The target is a short-chain dehydrogenase from Bacillales, possibly just one domain of it. Its site combines an exposed strand edge with a neighboring helix. The starting minibinder, 89 residues long, paired its fourth strand with that edge and laid its helix against the target's.

Target sequence: MSENSKVALVTGGNRGVGFEMVKQLALSGYKVILTSRDPEKGHQAAQKLKELALDVSFVQMAVDQQDSVRQAAIEVNERYGRVDVLINNAGVYLDFSKELYDIR

Starting binder: HLEIELEDEEGRLEITLEYPGGKYAVAEFRLFLYVRREDGELVPVEVGVFNITVQADDEETAREAVRLIVKAALEEAEEMVREYREALQ

Here is the predicted structure of the unmutated complex.
Amino acid sequence: MSENSKVALVTGGNRGVGFEMVKQLALSGYKVILTSRDPEKGHQAAQKLKELALDVSFVQMAVDQQDSVRQAAIEVNERYGRVDVLINNAGVYLDFSKELYDIR
Amino acid sequence: HLEIELEDEEGRLEITLEYPGGKYAVAEFRLFLYVRREDGELVPVEVGVFNITVQADDEETAREAVRLIVKAALEEAEEMVREYREALQ
């Protein structure tokens, strides 16, 4: 395949920093695999970047579910054969409303 | 060890990069919003913590990914503050 392009996988890439990472990697010449647990949000995010002519694909993956991760790995291996860099943007802890309530 | 702070009147984003060299890196993001108390004092409240990890096939690729993480965080900082402020109502 293209030996001049590196393949990157970004988990949780449908919004926020993850989405911007996907965009920046693709602008830098990577083939980028965007993952999201929500397939609708993942498809929408990938479509936005494809409309900018960026080489982005979507693979559904729920990082806290082993079966989902295994299935995604099979799909990625079949379609790309490699991942040169893995950016794991999972594990966001967002229980901030409870903490704010405790302060008040 | 690299520490970066981004701050404005709405809040503060702290980025701690752990990149000892090689093929792995960890960036920790801590987001604070400034909340005004009844006495008028602004206090920082931690509203989000998350990690981004990098695993690459070689050191040059890992370094490039780390640089892009910082760039992405700089470009997303204002949106992150807005999203968390909306969650507070």

All structures and binding changes here were computed, not measured.

## Mutant 1

Carrying Thr61→Phe/Tyr84→Met, the binder was predicted to be much weaker than the starting design. Phe61 still touched target Val85 but lacked threonine's hydrogen bond to target Lys6, while Met84 lost tyrosine's faint contacts. The binder shifted, perhaps to accommodate the new ring.

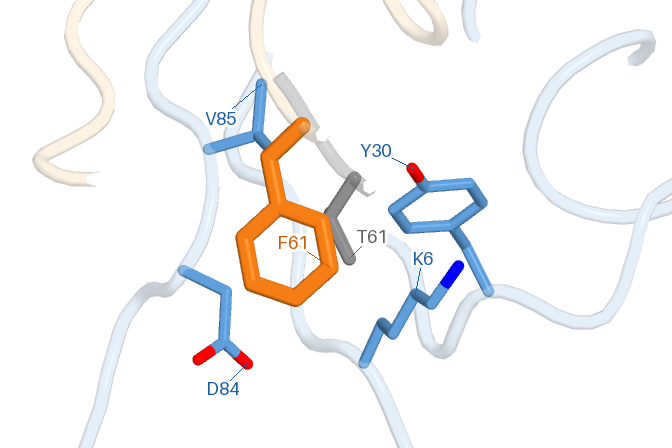
Thr61→Phe near target Lys6, Asp84 and Val85, with the old side chain gray, the new one orange and target residues blue. Throughout, dashed lines are the polar contacts of just the one model drawn; the text counts only contacts that most of the models share.

## Mutant 2

Per the model, binding after Glu64→Lys/Leu68→Met moved downward. Lys64 lost glutamate's hydrogen bond to target Tyr30, and Met68 kept target Gln24 and Leu25 but let go of Met21. Either loss could have mattered.

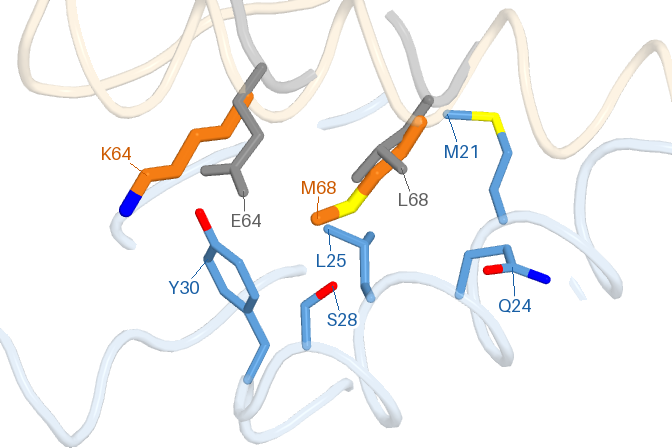
Glu64→Lys/Leu68→Met with target Met21, Gln24, Leu25 and Tyr30.

## Mutant 3

After Leu68→Lys/Ile69→Thr, the computed affinity was lower. Lys68 lay against target Leu25 and Ser28, giving up Met21 and Gln24, while Thr69 still reached Met21. Both side chains were more polar, which probably suited this greasy helix face poorly.

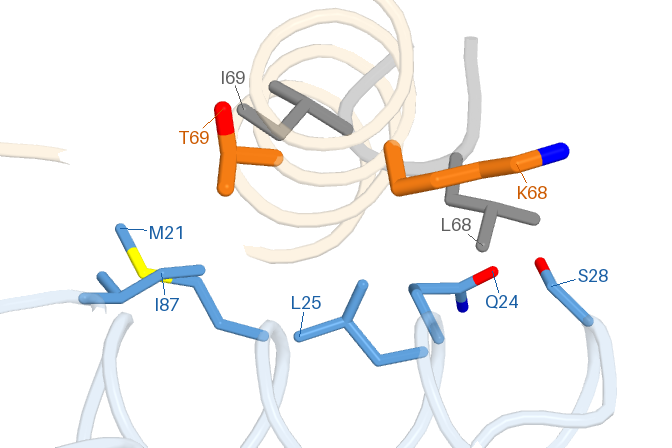
Leu68→Lys/Ile69→Thr with target Met21, Gln24, Leu25 and Ser28.

## Mutant 4

Predicted binding with Glu46→Lys/Glu64→Ile worsened. Binder position 46 made no lasting contact either way. Ile64, which has no polar group to offer, only grazed target Tyr30, making the lost hydrogen bond a plausible cause.

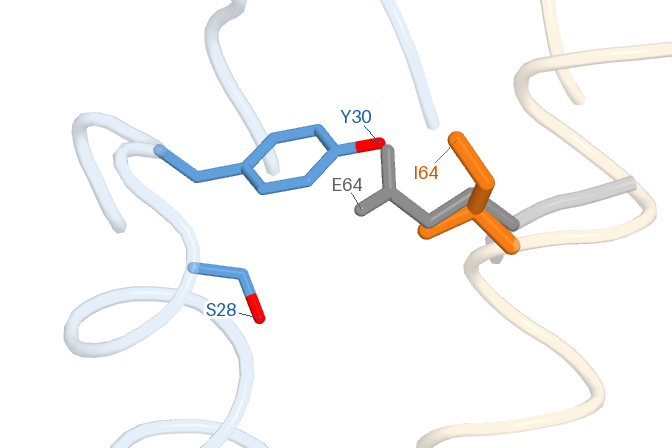
Glu64→Ile beside target Ser28 and Tyr30.

## Mutant 5

Val49→Ala/Tyr84→Phe was modelled as about equal to the running best, still the starting design. Binder Val49 and Tyr84 had only brushed target Val92, with Tyr84 also brushing Leu94, so there was apparently little to lose.

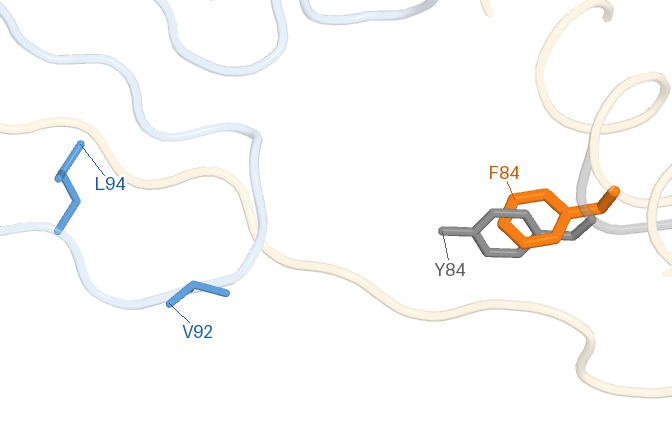
Tyr84→Phe near target Val92 and Leu94.

## Mutant 6

Phe50→Asn/Glu75→Arg likely made a better binder, according to the prediction, and became the running best. Phe50 had rested on target Val92, whereas Asn50 hydrogen-bonded to target Asn89 and Tyr93 and touched Val17 and Gly91. Binder Val47 also gained a backbone hydrogen bond to target Leu94, extending the strand pairing.

On the binder's helix, Arg75 replaced a negative charge that had sat beside the equally negative target Glu20. Both changes made chemical sense, but neither was tested alone.

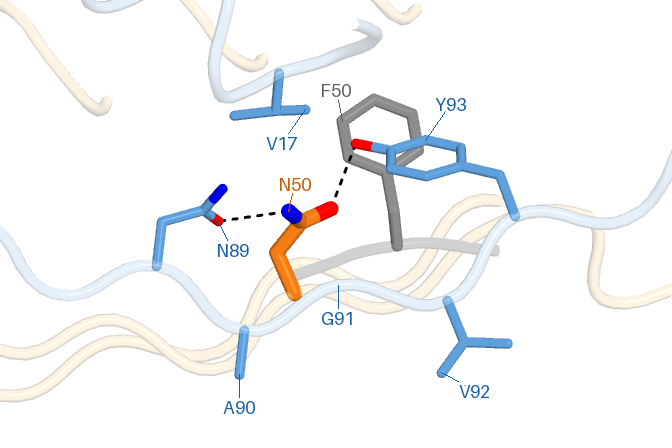
Phe50→Asn among target Val17, Asn89, Gly91, Val92 and Tyr93.

## Mutant 7

Carrying Glu46→Gln/Ala73→Asn, the binder was predicted to be no different from the running best. Gln46 skimmed target Leu94 as glutamate had, and Asn73 only grazed target Val17 and Met21, consistent with both positions being peripheral.

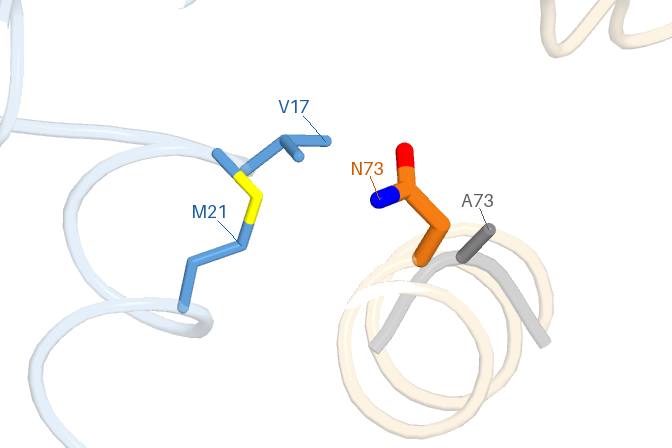
Ala73→Asn near target Val17 and Met21.

## Mutant 8

Per the model, binding after Glu46→Tyr/Ala65→Leu fell sharply. Tyr46 had no steady partner. Leu65 pressed on target Val85, which alanine had only just reached, and the binder shifted, losing contact with target Leu100 and Ile103. The gap at binder position 65 may have been too tight for leucine.

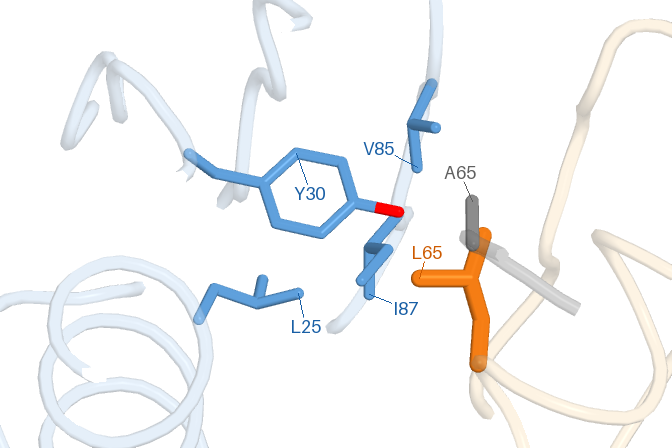
Ala65→Leu facing target Val85 and Ile87.

## Mutant 9

After Gln55→Asn/Asp57→Glu, the computed affinity was about the same. The two positions kept their backbone hydrogen bonds to target Leu86 and Asp84, respectively, as such bonds depend little on the side chain. Glu57 eased the close approach of like charges at target Asp84, to no evident benefit.

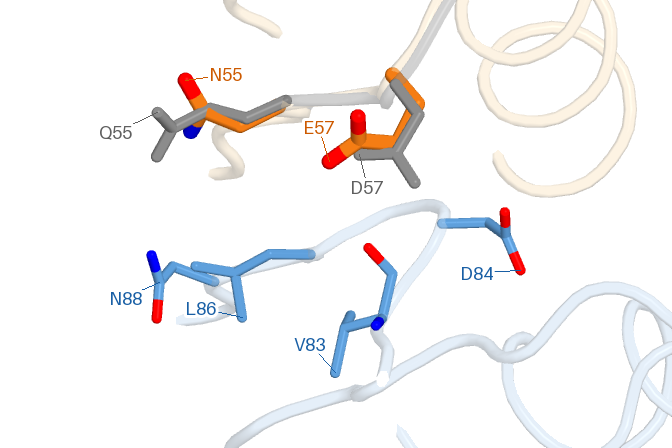
Gln55→Asn/Asp57→Glu alongside target Asp84 and Leu86.

## Mutant 10

Predicted binding with Arg36→Ile/Lys71→Arg held. Binder position 36 stayed at the fringe of target Arg104, and Arg71 leaned on target Gln24 as lysine had, one long basic side chain standing in for another.

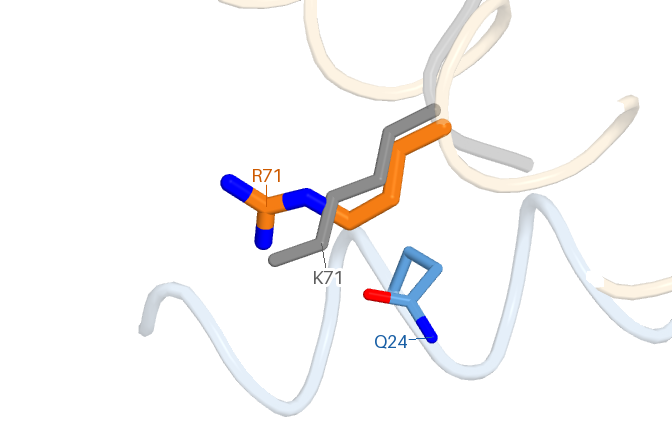
Lys71→Arg against target Gln24.

## Mutant 11

As a variant of the running best, Phe29→Leu/Ala73→Lys was modelled as a weaker binder. Leu29 lost phenylalanine's contact with target Val17, while Lys73 moved against that valine. The backbone bond from binder Val47 to target Leu94 also went, suggesting the strand pairing had frayed.

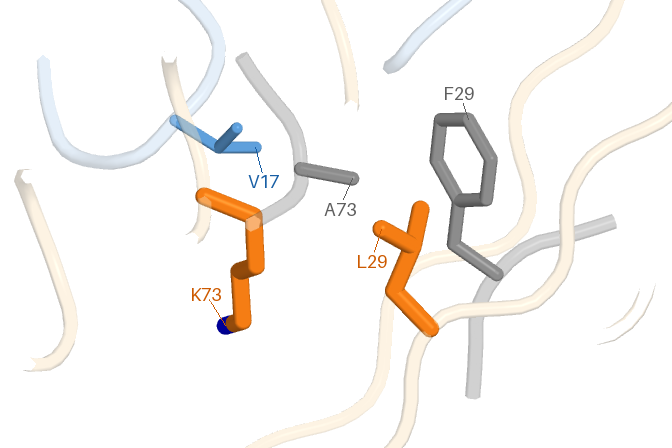
Phe29→Leu/Ala73→Lys around target Val17.

## Mutant 12

Glu64→Thr/Glu83→Phe likely made a far poorer binder, by the prediction. In the running best, Glu64 formed a salt bridge with target Lys6 and hydrogen bonds with target Ser28 and Tyr30. Short, uncharged threonine kept none of these, and Phe83 found no lasting partner. Every replacement of binder Glu64 so far had lost the Tyr30 bond and fared worse, though always alongside another substitution.

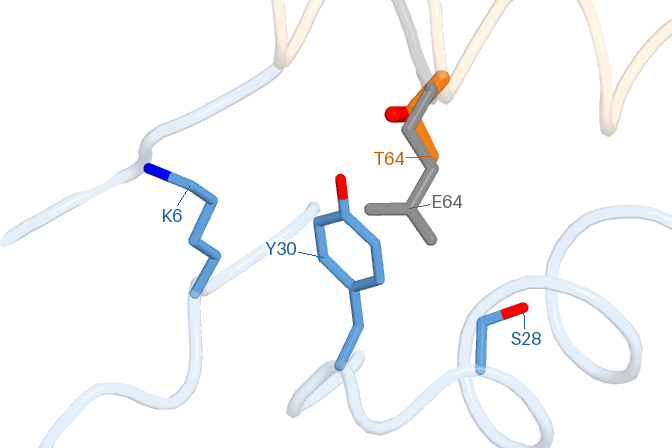
Glu64→Thr near target Lys6, Ser28 and Tyr30.

## Mutant 13

Carrying Leu33→Phe/Ile69→Lys, the binder was predicted to be far weaker. Leu33 had touched target Phe96, and Ile69 target Met21. The mutant could not be placed reliably, so its contacts offered no explanation, though burying a charge against methionine would usually be costly.

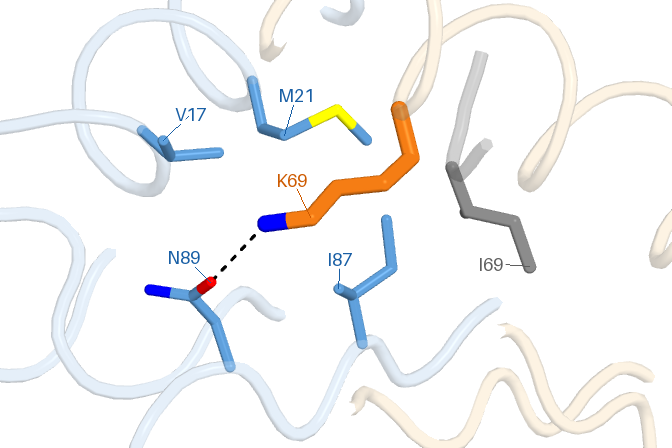
Ile69→Lys with target Val17, Met21 and Ile87.

## Mutant 14

Per the model, binding after Ile52→Val/Gln55→Asn moved upward, making this the running best. Val52 kept isoleucine's contact with target Asn89 but not Met21, and Asn55 retained the backbone bond to target Leu86. Binder Leu31, Val47 and Ala72 gained packing against target Tyr93, Leu94 and Gln24, respectively.

The smaller valine may have let the surfaces settle together. Gln55→Asn had been part of the neutral mutant 9, which points toward valine without isolating it.

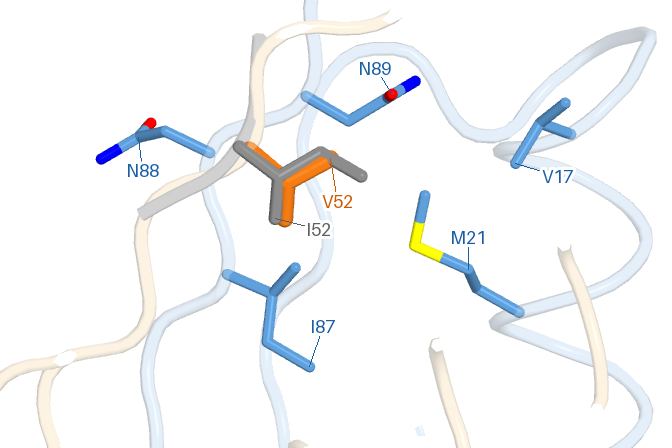
Ile52→Val near target Met21, Ile87 and Asn89.

## Mutant 15

After Leu31→Ala/Met80→Phe, the computed affinity was much lower. Binder Leu31 and Met80 had both packed against target Tyr93, and neither replacement did. Alanine was presumably too short, and phenylalanine too rigid to follow methionine's path. Binder Tyr84 also lost a hydrogen bond to the backbone of target Leu94.

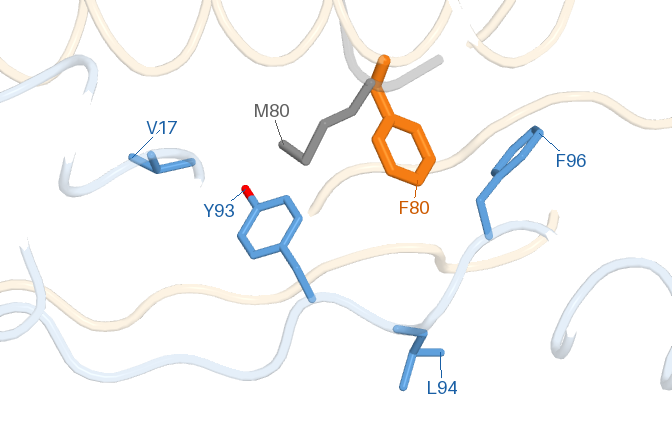
Met80→Phe near target Tyr93 and Leu94.

## Mutant 16

Predicted binding with Val45→Trp/Asn50→Tyr worsened. Trp45 lost valine's contact with target Ile103. Tyr50 still touched target Val17 but lost asparagine's hydrogen bonds to target Asn89 and Tyr93, and the backbone bonds to target Val92 and Leu94 disappeared. As with the original phenylalanine, a ring here seemed to fit the extended pairing poorly.

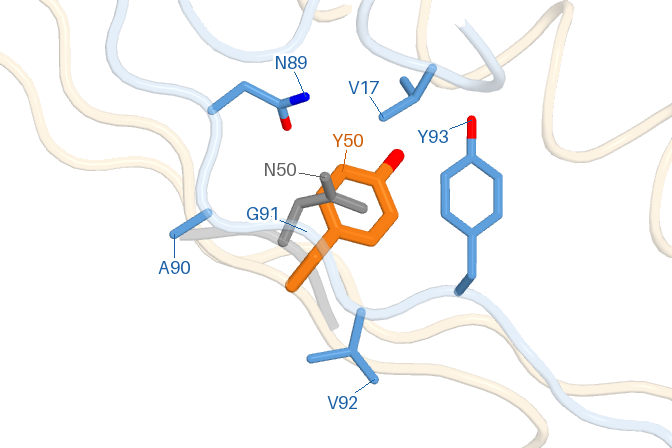
Asn50→Tyr among target Val17, Asn89, Val92 and Tyr93.

## Mutant 17

Ala72→Tyr/Glu76→Gln was modelled as a far weaker binder than the running best, with no trustworthy placement. Ala72 had nestled against target Glu20, Met21 and Gln24, and Glu76 against target Gly16 and Val17. Tyrosine may have been too large to fit between the helices, but there were no new contacts to confirm this.

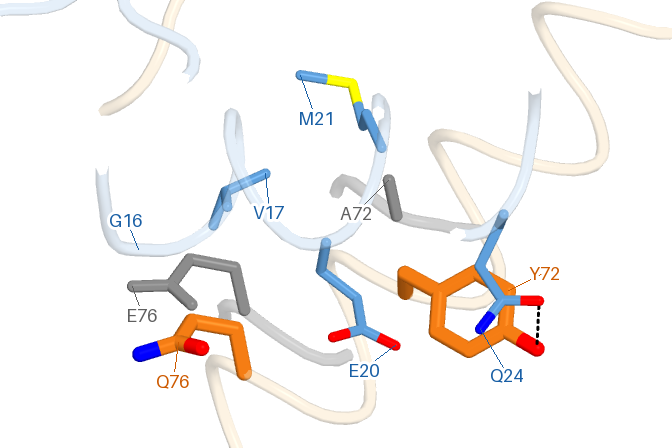
Ala72→Tyr/Glu76→Gln facing target Gly16, Val17, Glu20, Met21 and Gln24.

## What the target wants

The best design was mutant 14, carrying Phe50→Asn/Ile52→Val/Gln55→Asn/Glu75→Arg. It was predicted to bind far better than the starting design, with a confidently modelled interface.

Final binder: HLEIELEDEEGRLEITLEYPGGKYAVAEFRLFLYVRREDGELVPVEVGVNNVTVNADDEETAREAVRLIVKAALREAEEMVREYREALQ

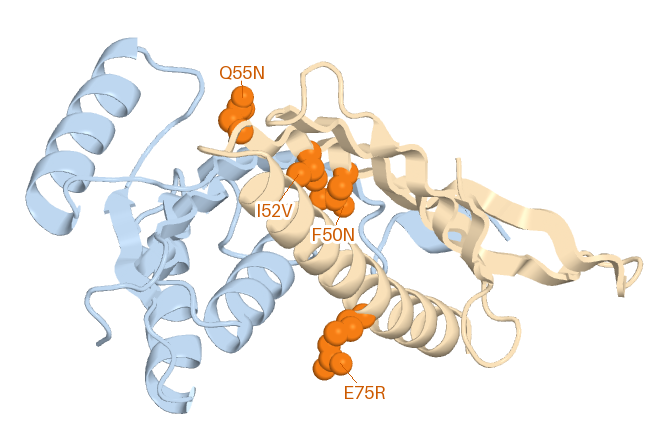
The final complex, with the target pale blue, the binder pale orange and side chains that differ from the start as orange spheres.

The predictions favored a long strand pairing, from binder Val47 to Asp57 along target Leu94 to Asp84. Within it, they favored a small hydrogen-bonding side chain at binder position 50, facing target Asn89 and Tyr93, and a compact hydrophobic one at 52. Binder Leu31 and Met80 supplied aliphatic packing around target Tyr93.

On the binder's helix, the favored designs had threonine at 61 and glutamate at 64 for target Lys6 and Tyr30, and hydrophobic residues at 68 and 69 for target Leu25 and Met21. They kept alanine at 65 and 72, and placed arginine at 75, which formed a salt bridge with target Glu20 in the final model.

Since substitutions came in pairs, individual preferences remain inferences. The predictions argued against bulky residues at binder positions 50, 61, 65 and 72, lysine at 68 or 69, and giving up Glu64 or the packing on target Tyr93.